A patch of short helices and a connecting loop, with acidic side chains scattered around several aromatic ones, is the surface covered by this 93-residue helical minibinder. It belongs to the target, a Phage-Barnase-EndoU-ColicinE5/D-RelE like nuclease 2 domain-containing protein, shown here perhaps as just one domain.

Target sequence: MNVVISKNRVPIRLTDERWVHITEEHSEMAGYYFEILETIENPEVIYKGREGEFIAVKEIEKSKYIVVIYKETSKEDGFVITSFLTKRKKQLERRPKIWEK

Starting binder: NERDKRFAKRLQKKLKKAKKELEKESKKDVKTVEKYQRKLKKAAKAGDFKAFRKAQKKLNKIHEKARAAGNKPLAKMARLVFLLALMAWRAHQ

This is the structural model for those sequences.
């Protein structure tokens, strides 16, 4: 299990079980484990999800964005919900921004 | 711990099956994936994060091409190698 610190200074856990689940649902993510952590630590932008989750986005290649969805349950604990790649970040730009580089 | 060992053993069994499936289509592809698996294991044992990431990125290019081409046996074997390599990295930290 690896932990990274969010922009709100909350430790965000990526458990082995969650990682396996992510790669089953979003198999394109199989080689991007560390990029998930890096995107939480150093995103380009963070949007707010409808259920209070955070949506960190980073362009990792031209027109290729990694999206990491995570939750902060307290000031001292959070976890990665899921992650995927997208070529189209425009749909995310309609969500409220809560952090920008 | 024992949970991690059991999980790794299950992944190794899946990898053996995925390797046999891929061999039916391309022994060359099996050799290529196994080359990067060896590099990942060596880097994990040495604690060499730079070498680990380099090998991981190269295997990822193979994985992405396999997915784009619809080459499911190759993509499946690569995914299992990624999972086992990460467990090996963490076991040697």
């Amino acid at each position: 299990m690896n932990v990274v610190i969010s922009k709100n200074r909350v430790p965000i856990r990526l458990t082995d079980e969650r990682w396996v689940h992510i790669t089953e649902e979003h198999s394109e993510m199989a080689g991007y484990y560390f990029e998930i952590l890096e995107t939480i630590e150093n995103p380009e932008v963070i949007y707010k999800g409808r259920e209070g989750e955070f949506i960190a986005v980073k362009e990792i290649e031209k027109s290729k964005y990694i999206v990491v969805i995570y939750k902060e349950t307290s000031k001292e604990d959070g976890f990665v919900i899921t992650s995927f790649l997208t070529k189209r970040k425009k749909q995310l730009e309609r969500r409220p921004k809560i952090w920008e580089k | 711990n024992e949970r991690d060992k059991r999980f790794a053993k299950r992944l190794q069994k899946k990898l053996k099956k995925a390797k046999k499936e891929l061999e039916k289509e391309s022994k060359k592809d099996v050799k290529t994936v196994e080359k990067y698996q060896r590099k990942l294991k060596k880097a994990a044992k040495a604690g060499d994060f730079k070498a680990f990431r380099k090998a991981q990125k190269k295997l990822n290019k193979i994985h992405e091409k396999a997915r784009a081409a619809g080459n499911k046996p190759l993509a499946k074997m690569a995914r299992l190698v990624f999972l086992l390599a990460l467990m090996a990295w963490r076991a040697h930290q």

Nothing is measured in a lab: the structures are predicted, and a computed interface score decides each outcome. Every round mutates the binder and compares it with the reference, the best design so far, beginning with the starting binder.

## Round 1

Q: What does Glu64Thr, in the binder's helix 3, do?

A: Predicted affinity decreases, so the reference stays. Binder Glu64 packs against and hydrogen-bonds to target Tyr32, and forms a salt bridge with the target's own Lys64. Threonine, shorter and uncharged, only grazes them.

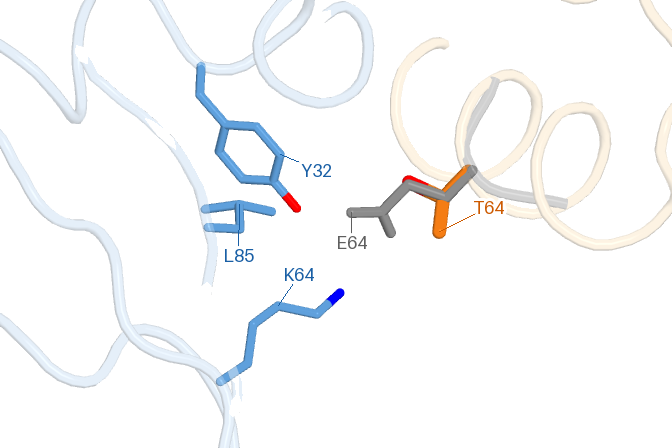
Glu64Thr, with the old side chain gray, the new one orange, and target Tyr32, Lys64 and Leu85 blue. These views use one predicted model apiece and draw its polar contacts as dashes; the discussion ignores those that don't recur across predictions.

## Round 2

Q: How do Lys57Ile and Arg67Lys fare together in helix 3?

A: The pair is far inferior by the score. In the reference, binder Lys57 only brushes target Glu35, while Arg67 hydrogen-bonds to target Ser27 and pairs with Glu28. The mutant cannot be placed reliably on the target, so its contacts offer no explanation, and neither mutation can be singled out.

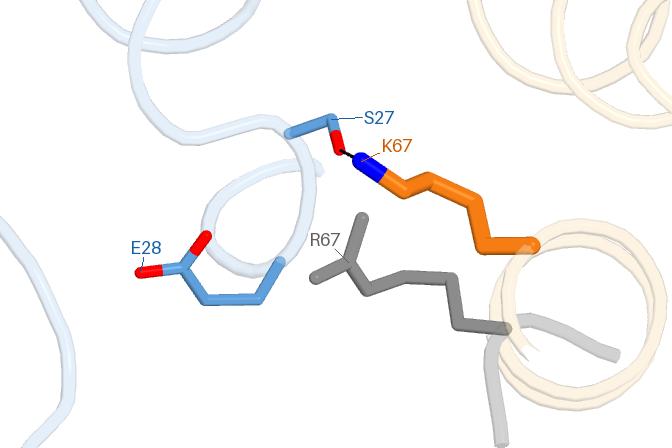
Arg67Lys beside target Ser27 and Glu28.

## Round 3

Q: What about Asn60Gln in helix 3 with Arg79Asn in helix 4?

A: Predicted binding is much weaker. Gln60 still lies against target Gly31 and Tyr32, but the hydrogen bond moves from Tyr32 to the Gly31 backbone. Asn79 keeps arginine's contacts with target Thr23 and Ala30 and adds a hydrogen bond to Trp19, but loses the salt bridge to Glu24. Either change, or both, could be responsible.

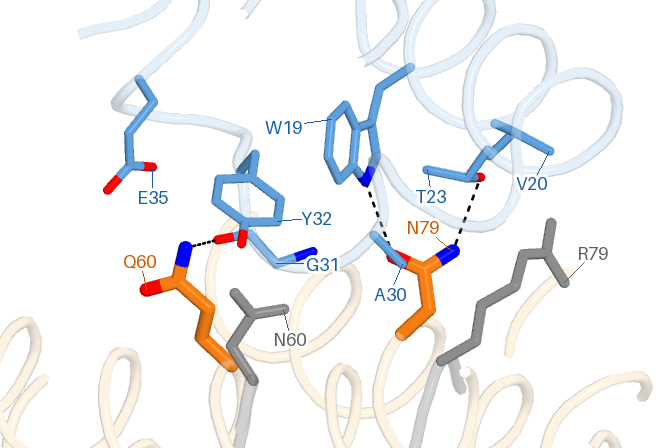
Arg79Asn and Asn60Gln, with target residues including Trp19, Thr23, Gly31 and Tyr32.

## Round 4

Q: How does Arg67Ile in helix 3 compare?

A: Predicted affinity is lower. Isoleucine still touches target Ser27, but its hydrocarbon side chain can supply neither the hydrogen bond to that residue nor the salt bridge to Glu28. This polar spot seems to suit a long, positive side chain.

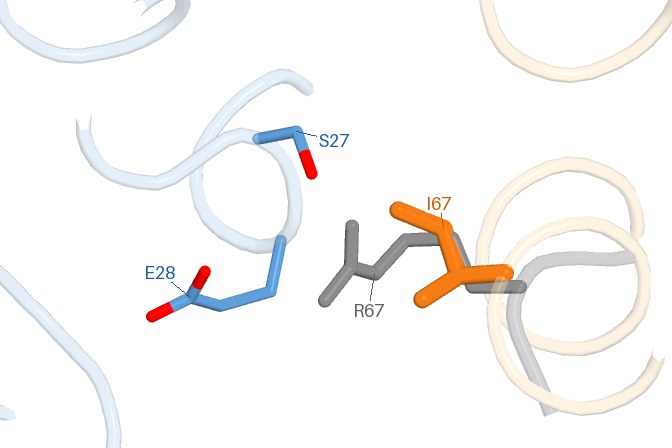
Arg67Ile with target Ser27 and Glu28.

## Round 5

Q: What follows from Arg3Glu in helix 1 plus Arg90Asn in helix 4?

A: Predicted affinity increases, and both mutations enter the reference. Binder position 3 has no lasting target contact before or after. Position 90 trades a salt bridge with target Asp16 for a hydrogen bond to target Asn2. That exchange does not obviously explain the gain, and the credit belongs to the pair.

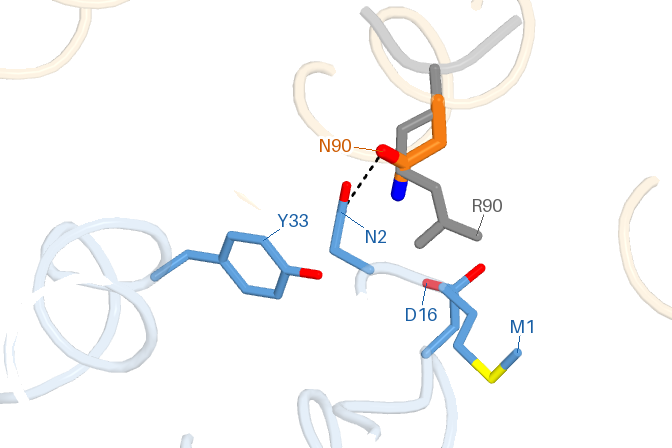
Arg90Asn among target Met1, Asn2, Asp16 and Tyr33.

## Round 6

Q: Does Asn60Ser in helix 3 make a difference?

A: It is predicted to be very harmful. Asparagine rests on the target loop at Gly31 and Tyr32 and hydrogen-bonds to the latter, whereas serine hardly reaches either. Binder Glu64 also stops packing against Tyr32. Being polar is apparently not enough here without a suitable length.

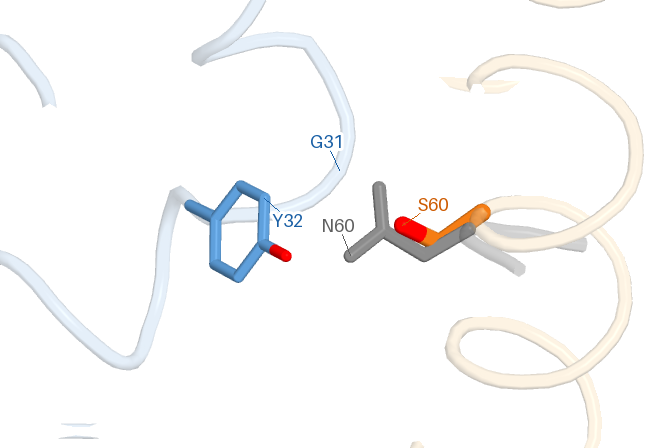
Asn60Ser next to target Gly31 and Tyr32.

## Round 7

Q: What happens with His63Tyr, also in helix 3?

A: Predicted binding is weaker. Histidine only skims target Ser27, Glu28 and Ala30. Tyrosine hydrogen-bonds to the Ser27 backbone and presses on Ala30, while binder Arg79 loses its contact with that alanine. The larger ring may gain its contacts by crowding a neighbour.

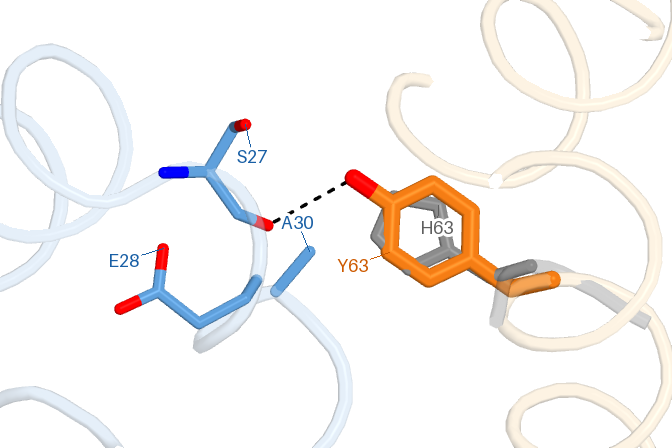
His63Tyr near target Ser27, Glu28 and Ala30.

## Round 8

Q: How does the binder respond to Glu64Ala?

A: The variant is inferior by the score. Alanine makes no consistent target contact, and new packing between binder His63 and target Glu28 does not compensate. As with threonine, the likely cost is the lost hold on target Tyr32 and Lys64.

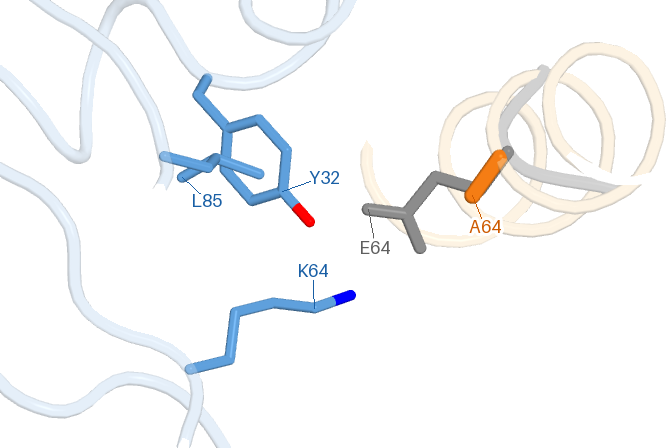
Glu64Ala with target Tyr32, Lys64 and Leu85.

## Round 9

Q: What is the effect of Arg79His in helix 4?

A: It is predicted to be harmless but brings no clear gain, so the reference keeps arginine. Histidine preserves the hydrogen bond to target Thr23 and the packing with Thr23 and Ala30, and also meets Ser27. In this reference Arg79 has no salt bridge to lose, which may make it easier to replace.

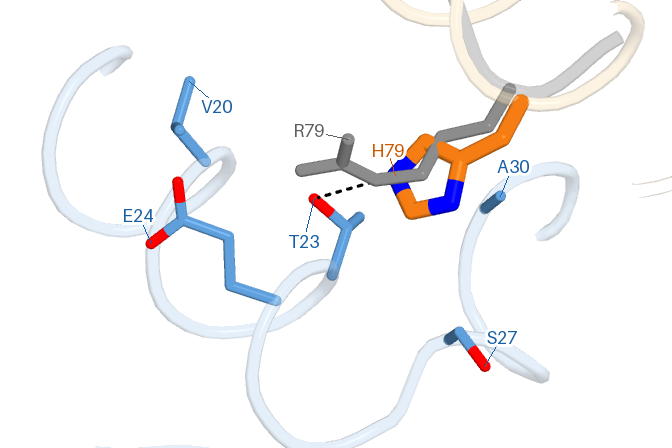
Arg79His among target Val20, Thr23, Glu24, Ser27 and Ala30.

## Round 10

Q: Where does Glu64Val rank?

A: Predicted affinity is lower than the reference's. Valine makes only glancing contact with target Tyr32 and Lys64. Threonine, alanine and valine all lack glutamate's reach and charge, suggesting that one or both properties matter.

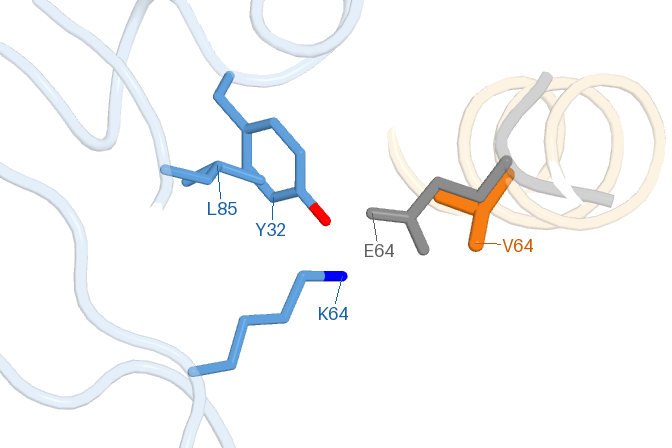
Glu64Val beside target Tyr32, Lys64 and Leu85.

## Round 11

Q: What comes of Arg53Glu in helix 3?

A: Predicted affinity decreases sharply. Arginine lies against target Phe34 and forms salt bridges with Glu35 and Glu38. Glutamate keeps none of these contacts and is probably repelled by the two acids. Binder Gln56 also slips off target Phe34.

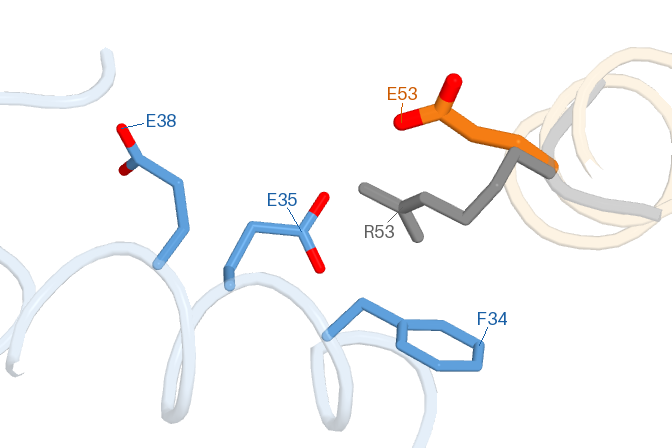
Arg53Glu with target Phe34, Glu35 and Glu38.

## Round 12

Q: And Leu86Glu in helix 4?

A: This mutation is predicted to be harmful. Leucine nestles among target Trp19, Tyr33 and Phe34. Glutamate gains a hydrogen bond to Tyr33, but loses Phe34 and brings negative charge close to target Asp16. An acid seems poorly suited to this aromatic cluster.

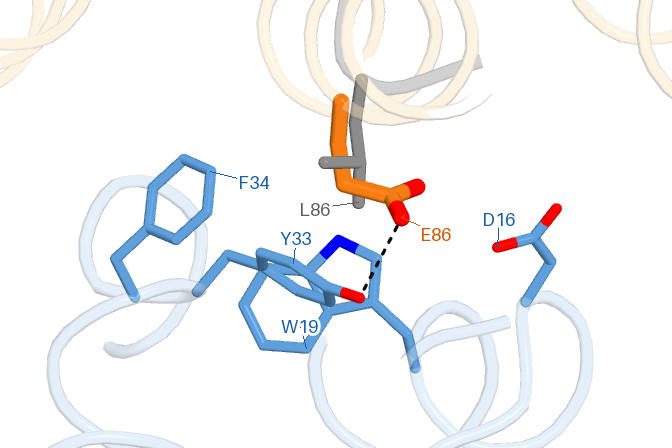
Leu86Glu among target Asp16, Trp19, Tyr33 and Phe34.

## Round 13

Q: How does Phe82Leu in helix 4 fare?

A: Predicted binding is stronger, and Leu82 joins the reference. Like phenylalanine, leucine covers target Ala30 and Gly31. Nearby, binder Leu83 gains packing with target Thr23 and Ala30, while binder Arg79 shifts from Thr23 to Ser27. The smaller side chain may let helix 4 settle better, even though binder Arg53 loses its salt bridge to target Glu38.

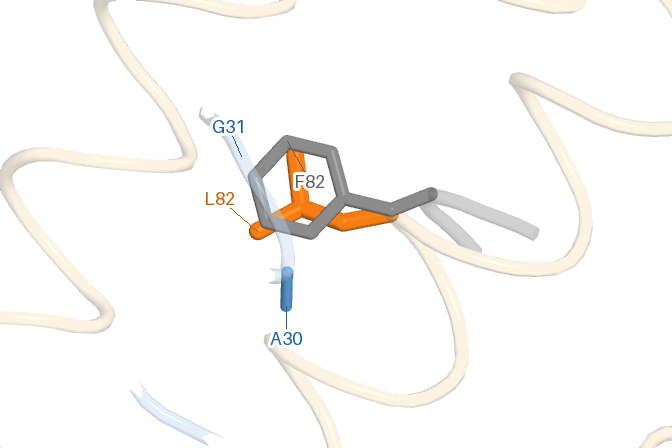
Phe82Leu next to target Ala30 and Gly31.

## Round 14

Q: What does Trp89Tyr do near the end of helix 4?

A: Predicted affinity is about the same, and tryptophan stays. Tyrosine packs against target Phe34, which tryptophan scarcely touches, but the added contact brings no evident benefit.

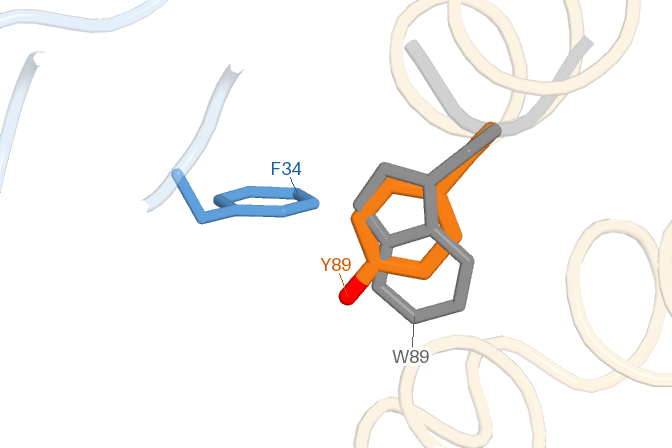
Trp89Tyr beside target Phe34.

## Round 15

Q: How does Leu86Tyr compare with the reference?

A: It is inferior by the score. Tyrosine keeps all three aromatic partners and also reaches target Gly31, hydrogen-bonding to its backbone. However, binder Gln56, Leu82 and Leu83 lose packing with target Phe34, Gly31 and Ala30, respectively. The bulky ring may disturb the surrounding fit more than new contacts can repay.

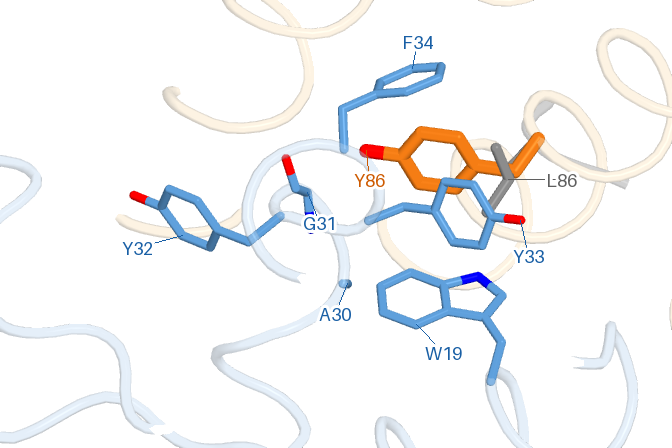
Leu86Tyr with target residues including Trp19, Gly31, Tyr33 and Phe34.

## Round 16

Q: What happens when Glu3His accompanies Leu82Gly?

A: Predicted affinity is much lower. His3 removes an acid from near target Glu17 and makes no stable contact. Gly82 has no side chain to cover target Ala30 and Gly31, and binder Arg79 and Leu83 also lose some packing. The gap at 82 is a plausible cause, though this round does not isolate it.

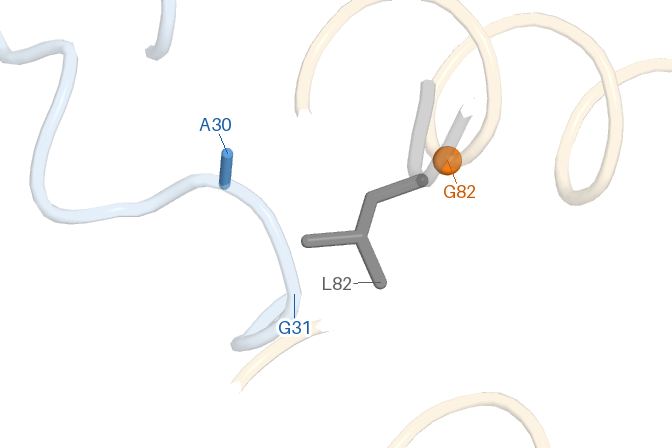
Leu82Gly near target Ala30 and Gly31.

## Round 17

Q: What about Arg53Ser in helix 3 with Leu83Phe in helix 4?

A: Together they make predicted binding far weaker. Ser53 gives up arginine's packing with target Phe34 and its salt bridge to Glu35. Phe83 keeps target Trp19 and Thr23 but exchanges Ala30 for Val20. The loss at 53 echoes round 11, although the phenylalanine may contribute too.

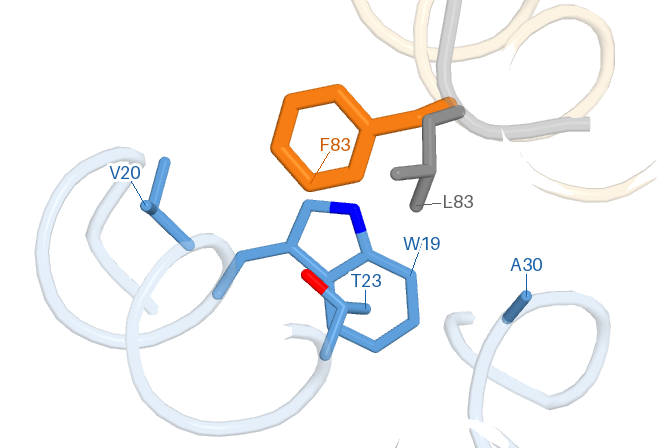
Leu83Phe among target Trp19, Val20, Thr23 and Ala30.

## Round 18

Q: Does Asn90Asp in helix 4 make a difference?

A: Predicted affinity is essentially unchanged, so asparagine remains. In this reference, Asn90 hydrogen-bonds to target Asn2 and Asp16. Aspartate loses those bonds and places a like charge beside Asp16, which suggests that these contacts carry little weight.

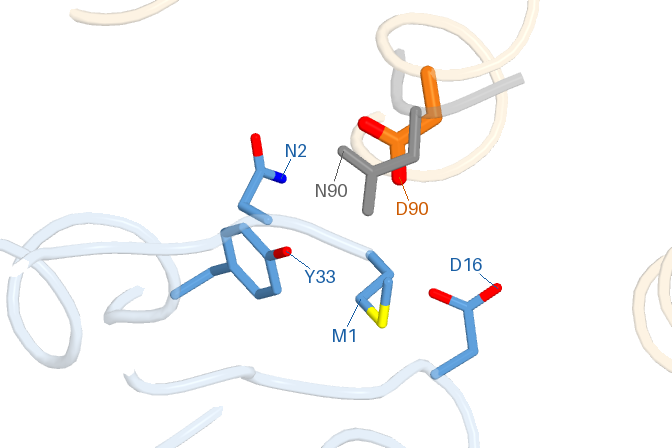
Asn90Asp with target Met1, Asn2, Asp16 and Tyr33.

## Round 19

Q: What is the effect of Leu86Ile?

A: The variant is superior by the score and becomes the reference. Isoleucine touches the same target residues, Trp19, Tyr33 and Phe34. Binder Trp89 now rests against Phe34 and binder Asn90 hydrogen-bonds to Tyr33, while Leu83 leaves target Trp19. The same two gains appear with Leu86Tyr, so the advantage may lie in a different hydrophobic shape without extra bulk.

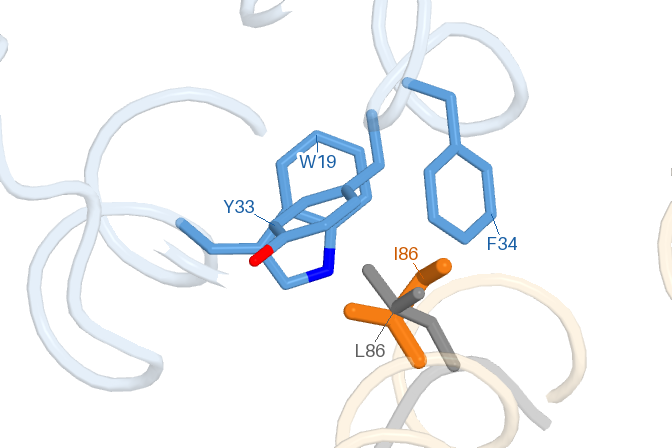
Leu86Ile beside target Trp19, Tyr33 and Phe34.

## What the predictions favor

The best design of the series carries Arg3Glu, Phe82Leu, Leu86Ile and Arg90Asn. Its predicted affinity is far higher than the starting binder's, and its interface is modelled with confidence.

Final binder: NEEDKRFAKRLQKKLKKAKKELEKESKKDVKTVEKYQRKLKKAAKAGDFKAFRKAQKKLNKIHEKARAAGNKPLAKMARLVLLLAIMAWNAHQ

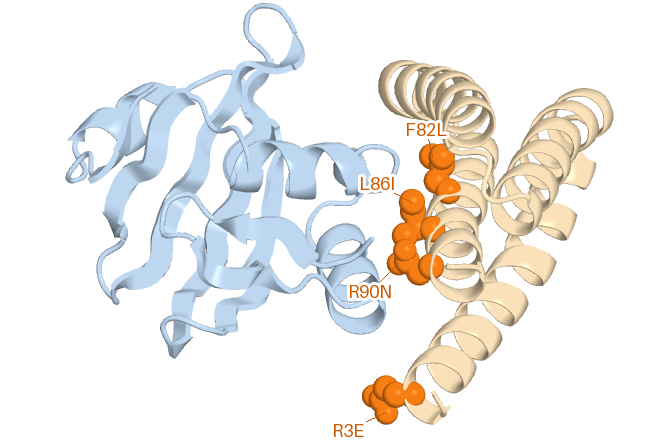
The whole final complex, with the target pale blue, the binder pale orange and side chains that differ from the start as orange spheres.

Along binder helix 3, the predictions favor polar side chains of suitable length and charge: Arg53 for target Phe34 and Glu35, Asn60 for the loop at Gly31, Glu64 for Tyr32 and Lys64, and Arg67 for Ser27 and Glu28. Binder Phe49, Phe52 and Gln56 also surround target Phe34, but are never varied.

Along binder helix 4, they favor medium-sized aliphatic side chains: leucine at 82 over target Ala30 and Gly31, and isoleucine at 86 in the aromatic cluster. Binder positions 79, 89 and 90 are more forgiving, accepting histidine, tyrosine and aspartate, respectively.

The predictions argue against an acid at binder position 53 or 86, shorter side chains at 60, 64 or 67, and tyrosine at 63 or 86, even where it adds a hydrogen bond.